Reading the interface between a minibinder and a DUF2750 protein

A tryptophan on a helix near the target's C-terminus, flanked by a tyrosine and a phenylalanine, is the landmark of this binding site. The target is a DUF2750 domain-containing protein from Alteromonadaceae, and the site continues across its strands and loops. The binder has 87 residues, mostly in helices, with a short strand near its end.

Target sequence: MATAIPTDVETLIENIRIEQFWWDGVQIKIPFHCVYACIPNPVADEWKLINGVKVPLIRVDKYLIPLWDPFHQNMSEMPKLAVVISHHKGNQFGLFAYPADHIDEHIMLSYDEWFETQSSFQ

Starting binder sequence: LPLFLLLVLAYSKKNSEQQILDAGEDLGQELSRRYQSGELKREAEALRAEWKSKPKAERKAFARRKFIEAMESGDMASFGFISERRR

Predicted structure:
């Protein structure tokens, strides 16, 4: 079944949809296929102390996942948005979220264009 | 129907809710560490330099291959996607 197997890969081959959002004055760009969900006004079901950092856990579907501040490691206030990232490595699957103040309009890039923008970590 | 979402659902069936939480904590923490240390920036710059070293006719295929490799290894979020404005 050609269309059932790797439709997303075929889309990624030609053009990559990049989700863009802002947190603490920094724009973060993530491929759409890594974004599991965007949660407005997230609510902490509980808080967990991880290596001395107080991390809120939010509920997304049946999952309880950490909301990580990628720049400061402490979440002092709940953000306006939580961008839920799906990530897998080998057979391990995980979900976590980055905070966001707002989400920009997505952009569409070819693979070449995406590589041209990747070194803009300045 | 996005195939990547179907793959996410298939992976979620293999793992308990606690395993997904534990993995999310480990992955999120490790990604933040790699970002704060500058490791992600150096990896992105090295990959882009390798990409630029290719003849123009080969660059798209190289980029596609590297993107697919990142998807298969699960290192996709670290594939140079975080953008930072310098002070």
């Amino acid at each position: 079944m050609a269309t059932a197997i790797p439709t997303d890969v075929e889309t990624l081959i030609e053009n990559i949809r990049i989700e863009q959002f802002w947190w603490d004055g920094v724009q973060i760009k993530i491929p759409f296929h890594c974004v599991y969900a965007c949660i407005p006004n997230p609510v902490a079901d509980e808080w967990k102390l991880i290596n001395g950092v107080k991390v809120p856990l939010i509920r997304v579907d049946k999952y309880l996942i950490p909301l990580w501040d990628p720049f400061h490691q402490n979440m002092s206030e709940m953000p306006k948005l939580a961008v839920v990232i799906s990530h897998h490595k080998g057979n391990q699957f995980g979900l976590f979220a980055y905070p966001a103040d707002h989400i920009d309009e997505h952009i569409m890039l070819s693979y070449d264009e995406w590589f041209e923008t990747q070194s803009s970590f300045q | 129907l996005p195939l990547f979402l179907l793959l996410v659902l298939a992976y979620s069936k293999k793992n308990s809710e606690q395993q997904i939480l534990d993995a999310g904590e480990d992955l999120g923490q490790e990604l933040s560490r790699r970002y704060q240390s500058g490791e992600l920036k150096r990896e992105a710059e090295a990959l882009r330099a390798e990409w630029k070293s290719k003849p123009k006719a080969e660059r798209k295929a190289f980029a596609r291959r590297k993107f697919i490799e990142a998807m298969e290894s699960g290192d996709m979020a670290s594939f140079g996607f975080i953008s930072e404005r310098r002070r």

All structures here are computed, so every effect on binding is a prediction rather than a measurement. Each mutant is made from the best binder so far, called the parent, and is compared with it. Edits always refer to binder positions.

I82K, in the binder's strand, is predicted to be harmless but no real help. Ile82 rests against the target's Ile28, whereas the lysine lies along target Trp114, Thr117 and Ser119 and hydrogen bonds to the backbone of Thr117. Its own backbone pairs with target Lys29. Some contacts fade elsewhere, including those of binder Tyr11 with target His88, so the gains and losses may cancel. The parent is kept.

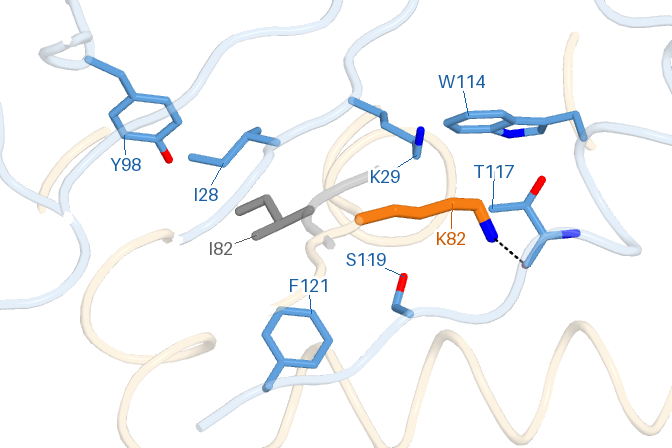
I82K near target Ile28, Lys29, Trp114 and Thr117, with the old side chain in gray, the new one in orange and target residues in blue. The close-ups each come from a single predicted structure, whose polar contacts are dashed; the description keeps to bonds found in a majority of the models.

With G24W and K41R together, the mutant ranks far lower than the parent. Gly24, in the binder's second helix, just grazes target Pro66, Gly94, Leu95 and Phe96, while Lys41, in the third, leans on target Phe121. The mutant cannot be placed reliably on the target, so its contacts are unknown. A tryptophan probably cannot fit where the helix runs so close, although the arginine may share the blame. Both edits are dropped.

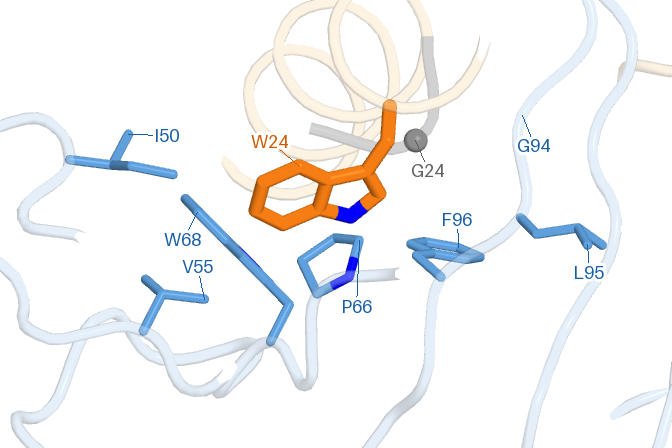
G24W with target Pro66, Trp68, Gly94, Leu95 and Phe96.

The pair I82R and S83F is predicted to strengthen binding greatly. Arg82 gives up the isoleucine's contact with target Ile28, lies against target Trp114 and Gln118, and hydrogen bonds to the Trp114 backbone. Its main chain pairs with target Lys29. Next door, Ser83 has a backbone bond to target Gln27 and touches Lys29, whereas Phe83 settles among target Ile28, Phe71 and Tyr98.

Neighboring side chains on a strand point in opposite directions, which plausibly lets the ring cover a hydrophobic patch while the arginine reaches the target's helix. Neither edit is tested alone, so the credit belongs to the pair. Both enter the new parent.

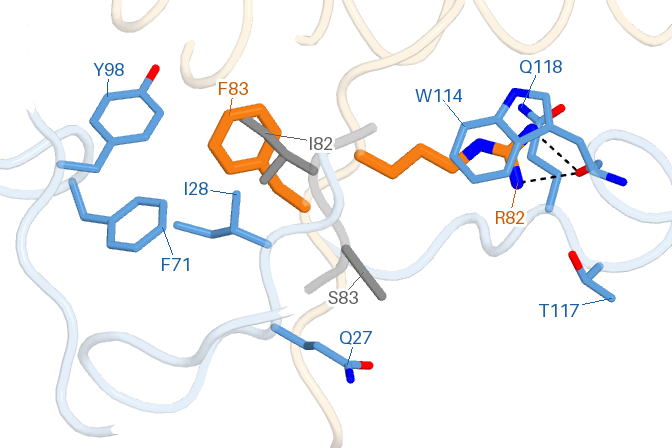
I82R and S83F with target Ile28, Phe71, Tyr98, Trp114 and Gln118.

A mutant carrying F81H and R82I is expected to be a weaker binder. Phe81, in the loop before the binder's strand, nestles among target Ile30, Pro31, Cys34 and Ile85. Histidine keeps only Ile30 from that group, though it adds a hydrogen bond to target Tyr98. Ile82 still pairs with target Lys29 and touches Trp114, but its side chain cannot bond to the Trp114 backbone. Either a polar ring in a greasy pocket or the missing arginine could be responsible, and neither edit is retained.

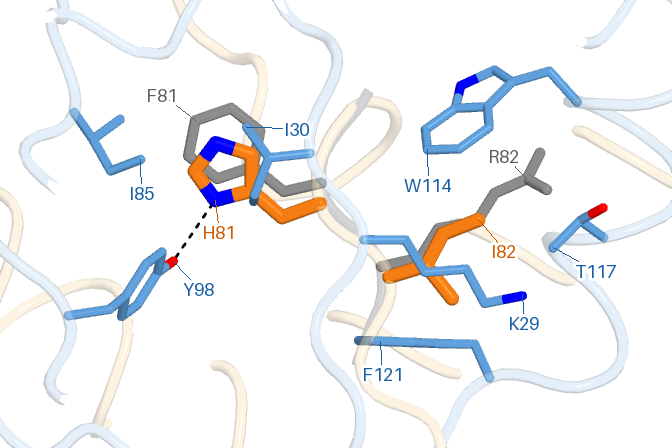
F81H and R82I beside target Lys29, Ile30, Ile85, Tyr98 and Trp114.

F67T scores below the parent. From the binder's fourth helix, Phe67 spans target Ile16, His33 and Tyr111, while threonine reaches only Tyr111. The short, partly polar side chain probably leaves a gap that the ring would fill, so Phe67 stays.

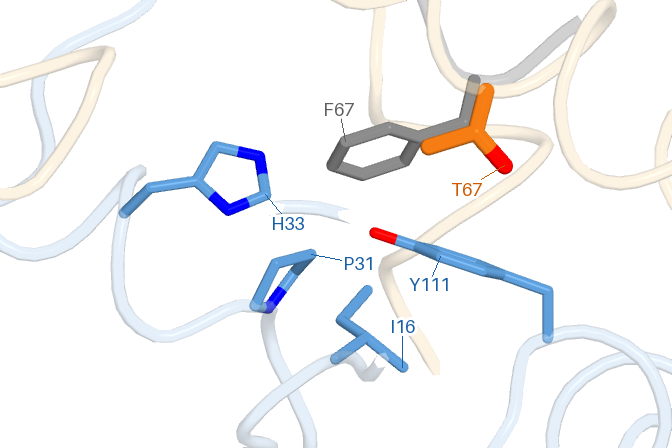
F67T with target Ile16, Pro31, His33 and Tyr111.

Q36P is predicted to be very harmful. Gln36, on the binder's second helix, hydrogen bonds to the backbone of target Pro70 and Phe71, and proline makes no lasting contact in its place. Proline also lacks the amide hydrogen that a helix relies on, so it may distort the binder. Changes as far along the chain as binder Arg82, which loses its bond to target Trp114, fit that reading. The edit is discarded.

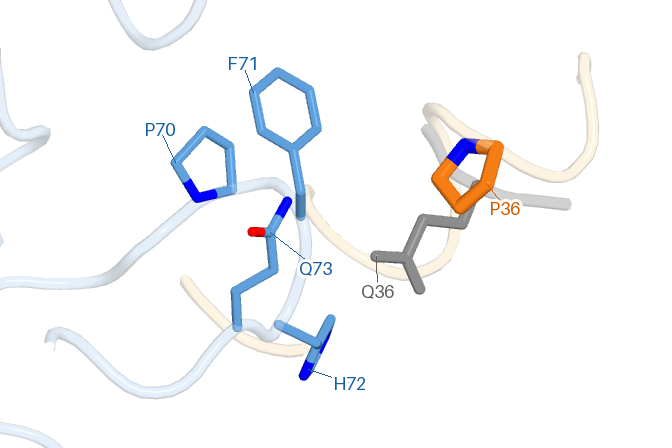
Q36P next to target Pro70, Phe71, His72 and Gln73.

A44R ranks about level with the parent. Ala44, in the binder's third helix, only brushes target Gln118, and arginine makes fuller contact with it. Extra contact with a flexible polar side chain seems to be worth little, and the alanine remains.

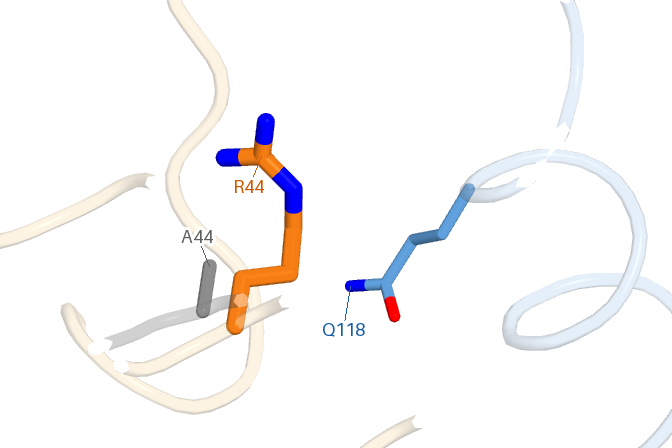
A44R beside target Gln118.

L31N is predicted to leave binding about the same. Leu31, in the binder's second helix, sits against target Phe96, while asparagine merely skims target His87, Phe96 and Tyr98. Losing a hydrophobic contact often carries a cost, but binder Leu27 now meets Phe96 and may compensate. The parent is unchanged.

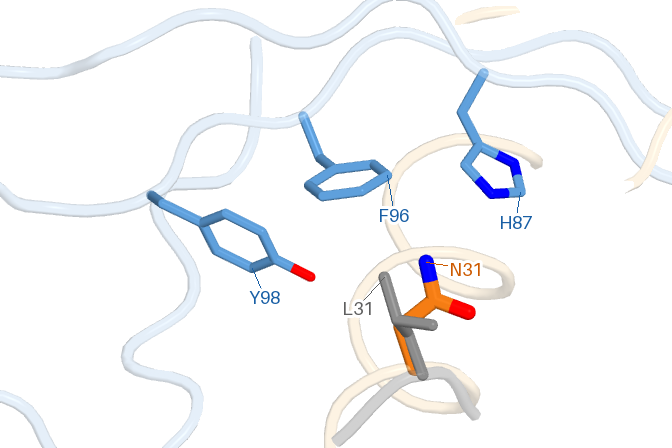
L31N with target His87, Phe96 and Tyr98.

The G28A mutant is expected to be a stronger binder. Gly28, also in the second helix, hardly reaches target Trp68 and Phe96, and the alanine's methyl group meets both rings. Alanine also favors a helix more than glycine does. These benefits apparently outweigh the loss of binder Gln36's hydrogen bonds and of a salt bridge from binder Glu30 to target Lys89. G28A is carried forward.

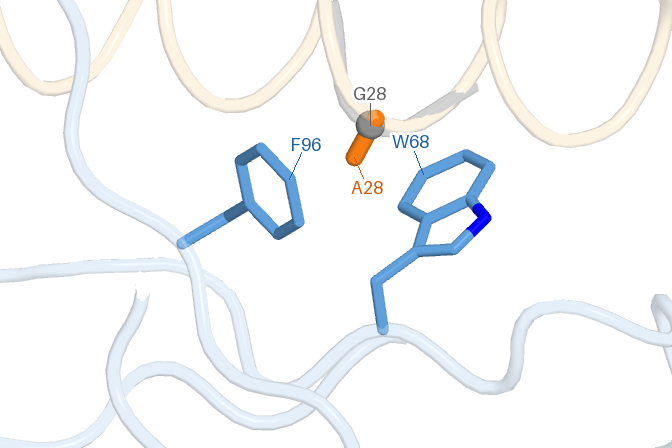
G28A with target Trp68 and Phe96.

W51I scores neither clearly above nor below this new parent. Trp51, in the binder's third helix, covers target Asp112, Phe115 and Glu116 and hydrogen bonds to Asp112. Isoleucine retains only the contact with Phe115. That hydrophobic contact may be the useful part, or the return of binder Glu30's salt bridge to target Lys89 may offset the loss. Trp51 is kept.

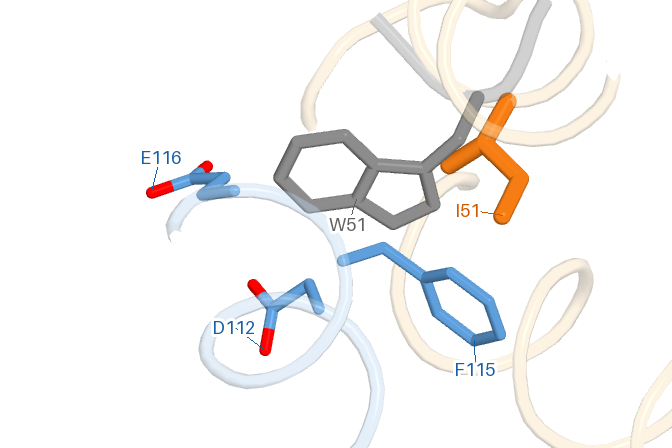
W51I near target Asp112, Phe115 and Glu116.

Together, F4L and A28V are predicted to weaken binding sharply. Phe4, in the binder's first helix, touches target His33, while leucine finds no stable partner. Val28 keeps the alanine's contacts with target Trp68 and Phe96 and adds Pro66. Along the same helix, however, binder Ile20 loses target Gly94 and Leu95, and binder Leu21 loses target Ile65. The branched valine may be levering the helix out of position, but its effect cannot be separated from that of F4L. Neither edit goes forward.

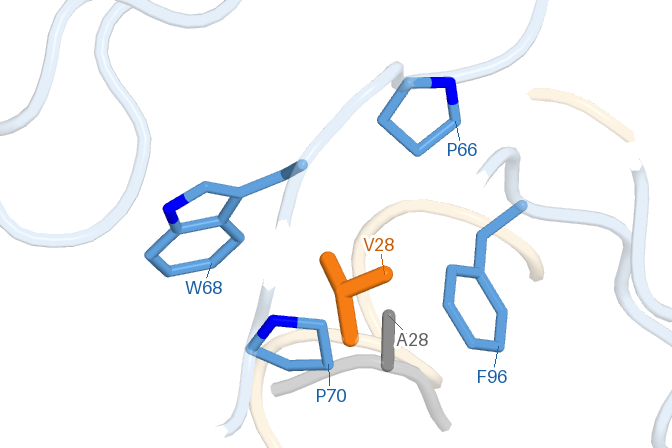
A28V among target Pro66, Trp68, Pro70 and Phe96.

S12L is predicted to be helpful. In the parent, Ser12 on the first helix has no consistent contact with the target. Leucine reaches into a cluster formed by target Tyr36, Tyr63, Phe93 and Leu95. Burying a nonpolar side chain in this largely aromatic patch is the likely source of the gain, and the mutant becomes the parent.

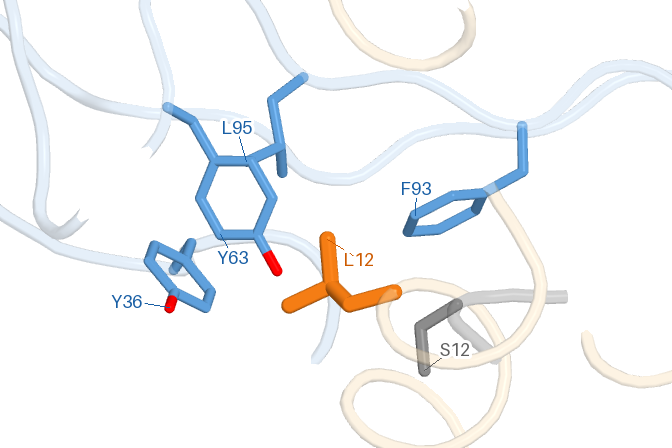
S12L with target Tyr36, Tyr63, Phe93 and Leu95.

A23G makes essentially no difference to the ranking. At this point on the binder's second helix, both alanine and glycine only graze target Gln92, Phe93 and Gly94. The methyl group seems to do little at the interface, and the parent stands.

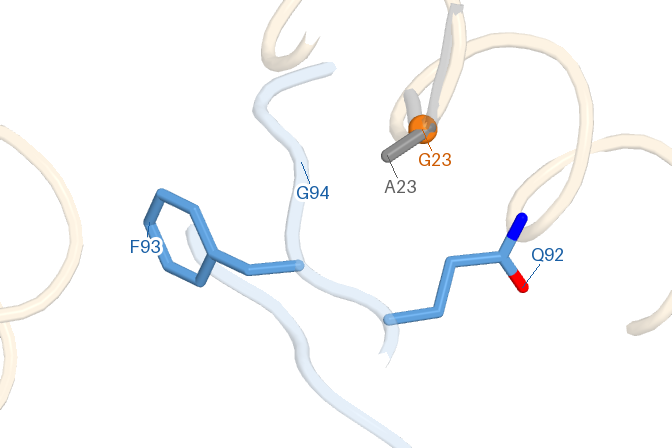
A23G beside target Gln92, Phe93 and Gly94.

The combination of E72N and E84L is predicted to be harmless, with no clear gain. In the binder's fourth helix, Asn72 touches target Ala4 just as the glutamate does. In the strand, Leu84 gives up a salt bridge to target Lys29 but still lies against that lysine, adds target Gln122 and preserves the backbone pairing with target Gln27. The pairing may matter more here than the charge. Neither edit is adopted.

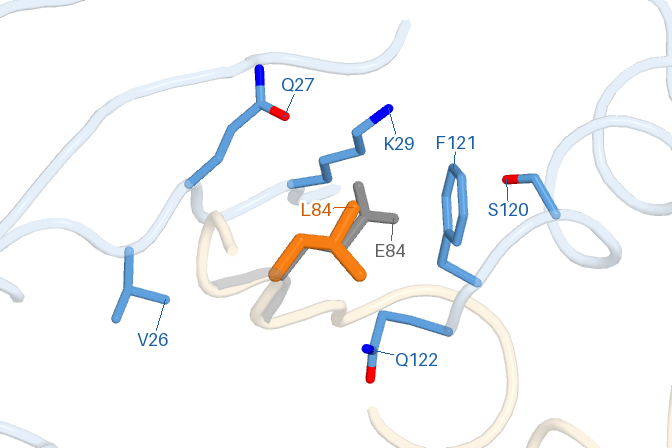
E84L with target Val26, Gln27, Lys29 and Gln122.

The E45D mutant is expected to bind about as well as the parent. Both glutamate and aspartate sit at the fringe of the interface on the binder's third helix, scarcely reaching target Gln118. Shortening the side chain preserves its charge and has little to disturb, so it is unsurprising that nothing moves in the ranking. Glu45 stays.

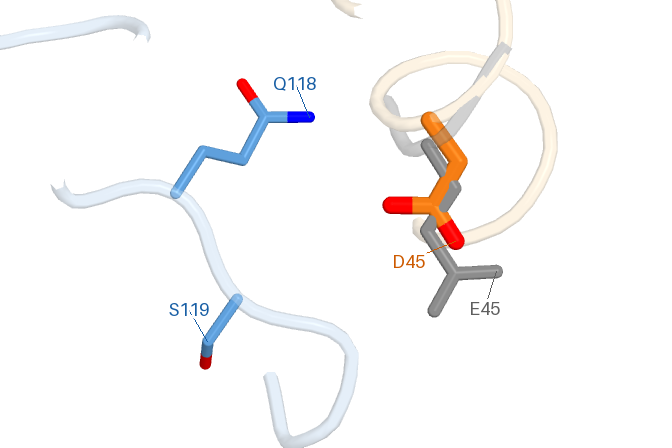
E45D near target Gln118 and Ser119.

G24Y combined with R34Q scores far below the parent. Gly24 lies close to target Pro66 and the strand from Gly94 to Phe96, while Arg34, further along the same binder helix, sits near the like charge of target Lys89. No trustworthy arrangement of the mutant complex emerges. Removing a repulsion would seem benign, so suspicion falls on the tyrosine, particularly since the mutant with tryptophan here fares similarly. Still, neither ring is tested alone. Both edits are set aside.

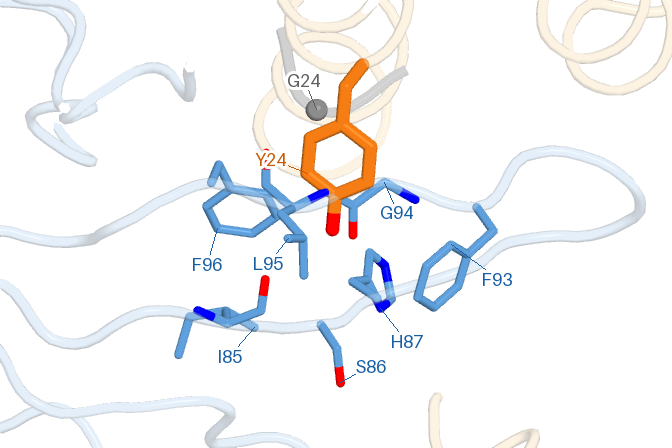
G24Y, laid onto the parent's pose, with target His87, Phe93, Gly94, Leu95 and Phe96.

With L12K and A63S, the mutant ranks lower. Lys12 stays against target Tyr36, Tyr63 and Phe93 and hydrogen bonds to Tyr36, but it loses the leucine's contact with target Leu95. Ser63, in the binder's fourth helix, touches target Tyr111 and Phe115 as alanine does. Each edit puts a polar group against an aromatic surface, where shedding water may cost more than the contacts return, so either could contribute. The parent is retained.

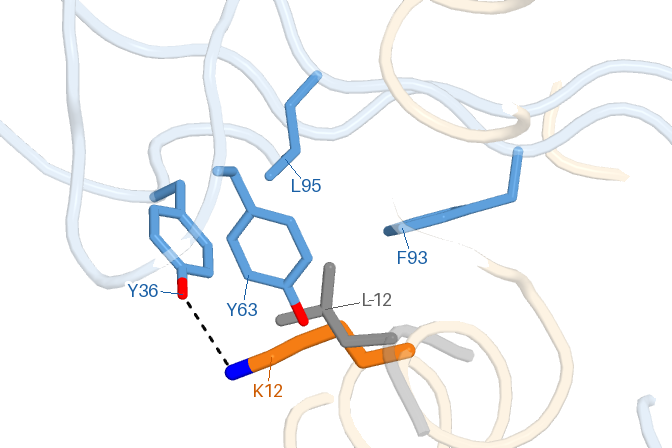
L12K with target Tyr36, Tyr63, Phe93 and Leu95.

The best design of the series carries S12L, G28A, I82R and S83F. It is expected to be a much stronger binder than the starting design, and its interface is modeled with confidence.

Final binder sequence: LPLFLLLVLAYLKKNSEQQILDAGEDLAQELSRRYQSGELKREAEALRAEWKSKPKAERKAFARRKFIEAMESGDMASFGFRFERRR

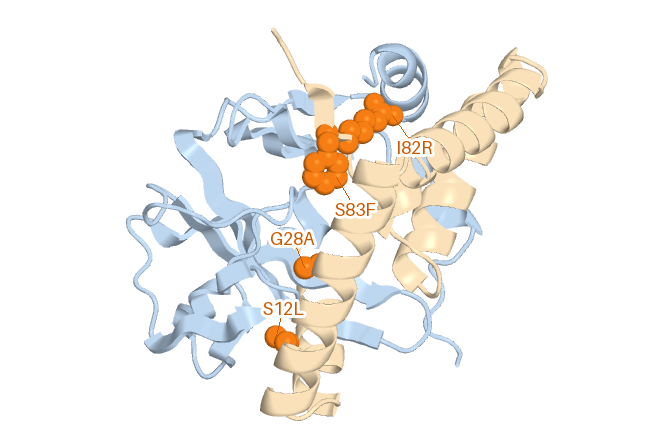
The whole final complex, with the target in pale blue, the binder in pale orange and the side chains changed by S12L, G28A, I82R and S83F as orange spheres.

Against this target, the predictions favor hydrophobic side chains sized to the space available. On the binder, that means leucine at position 12 for the cluster around target Tyr36 and Phe93, alanine at 28 against target Trp68 and Phe96, and phenylalanine at 67 between target His33 and Tyr111. They also favor a binder strand that pairs with target Gln27 and Lys29 and carries Arg82 and Phe83 together, the arginine along target Trp114 and the ring against target Ile28 and Tyr98. Binder Phe81 looks worth keeping, though the evidence comes from a double mutant.

The predictions argue against proline at binder position 36, where glutamine can bond to the target's backbone, and against threonine at 67. With less certainty, because the edits come in pairs, they discourage large rings in place of Gly24, valine at 28 and a charge at 12. Binder positions 23, 31, 44, 45, 51, 72 and 84 tolerate the replacements tried without a predicted gain. Overall, the favored binder keeps its side chains small where the second helix runs closest to the target and fills the roomier aromatic patches with nonpolar groups.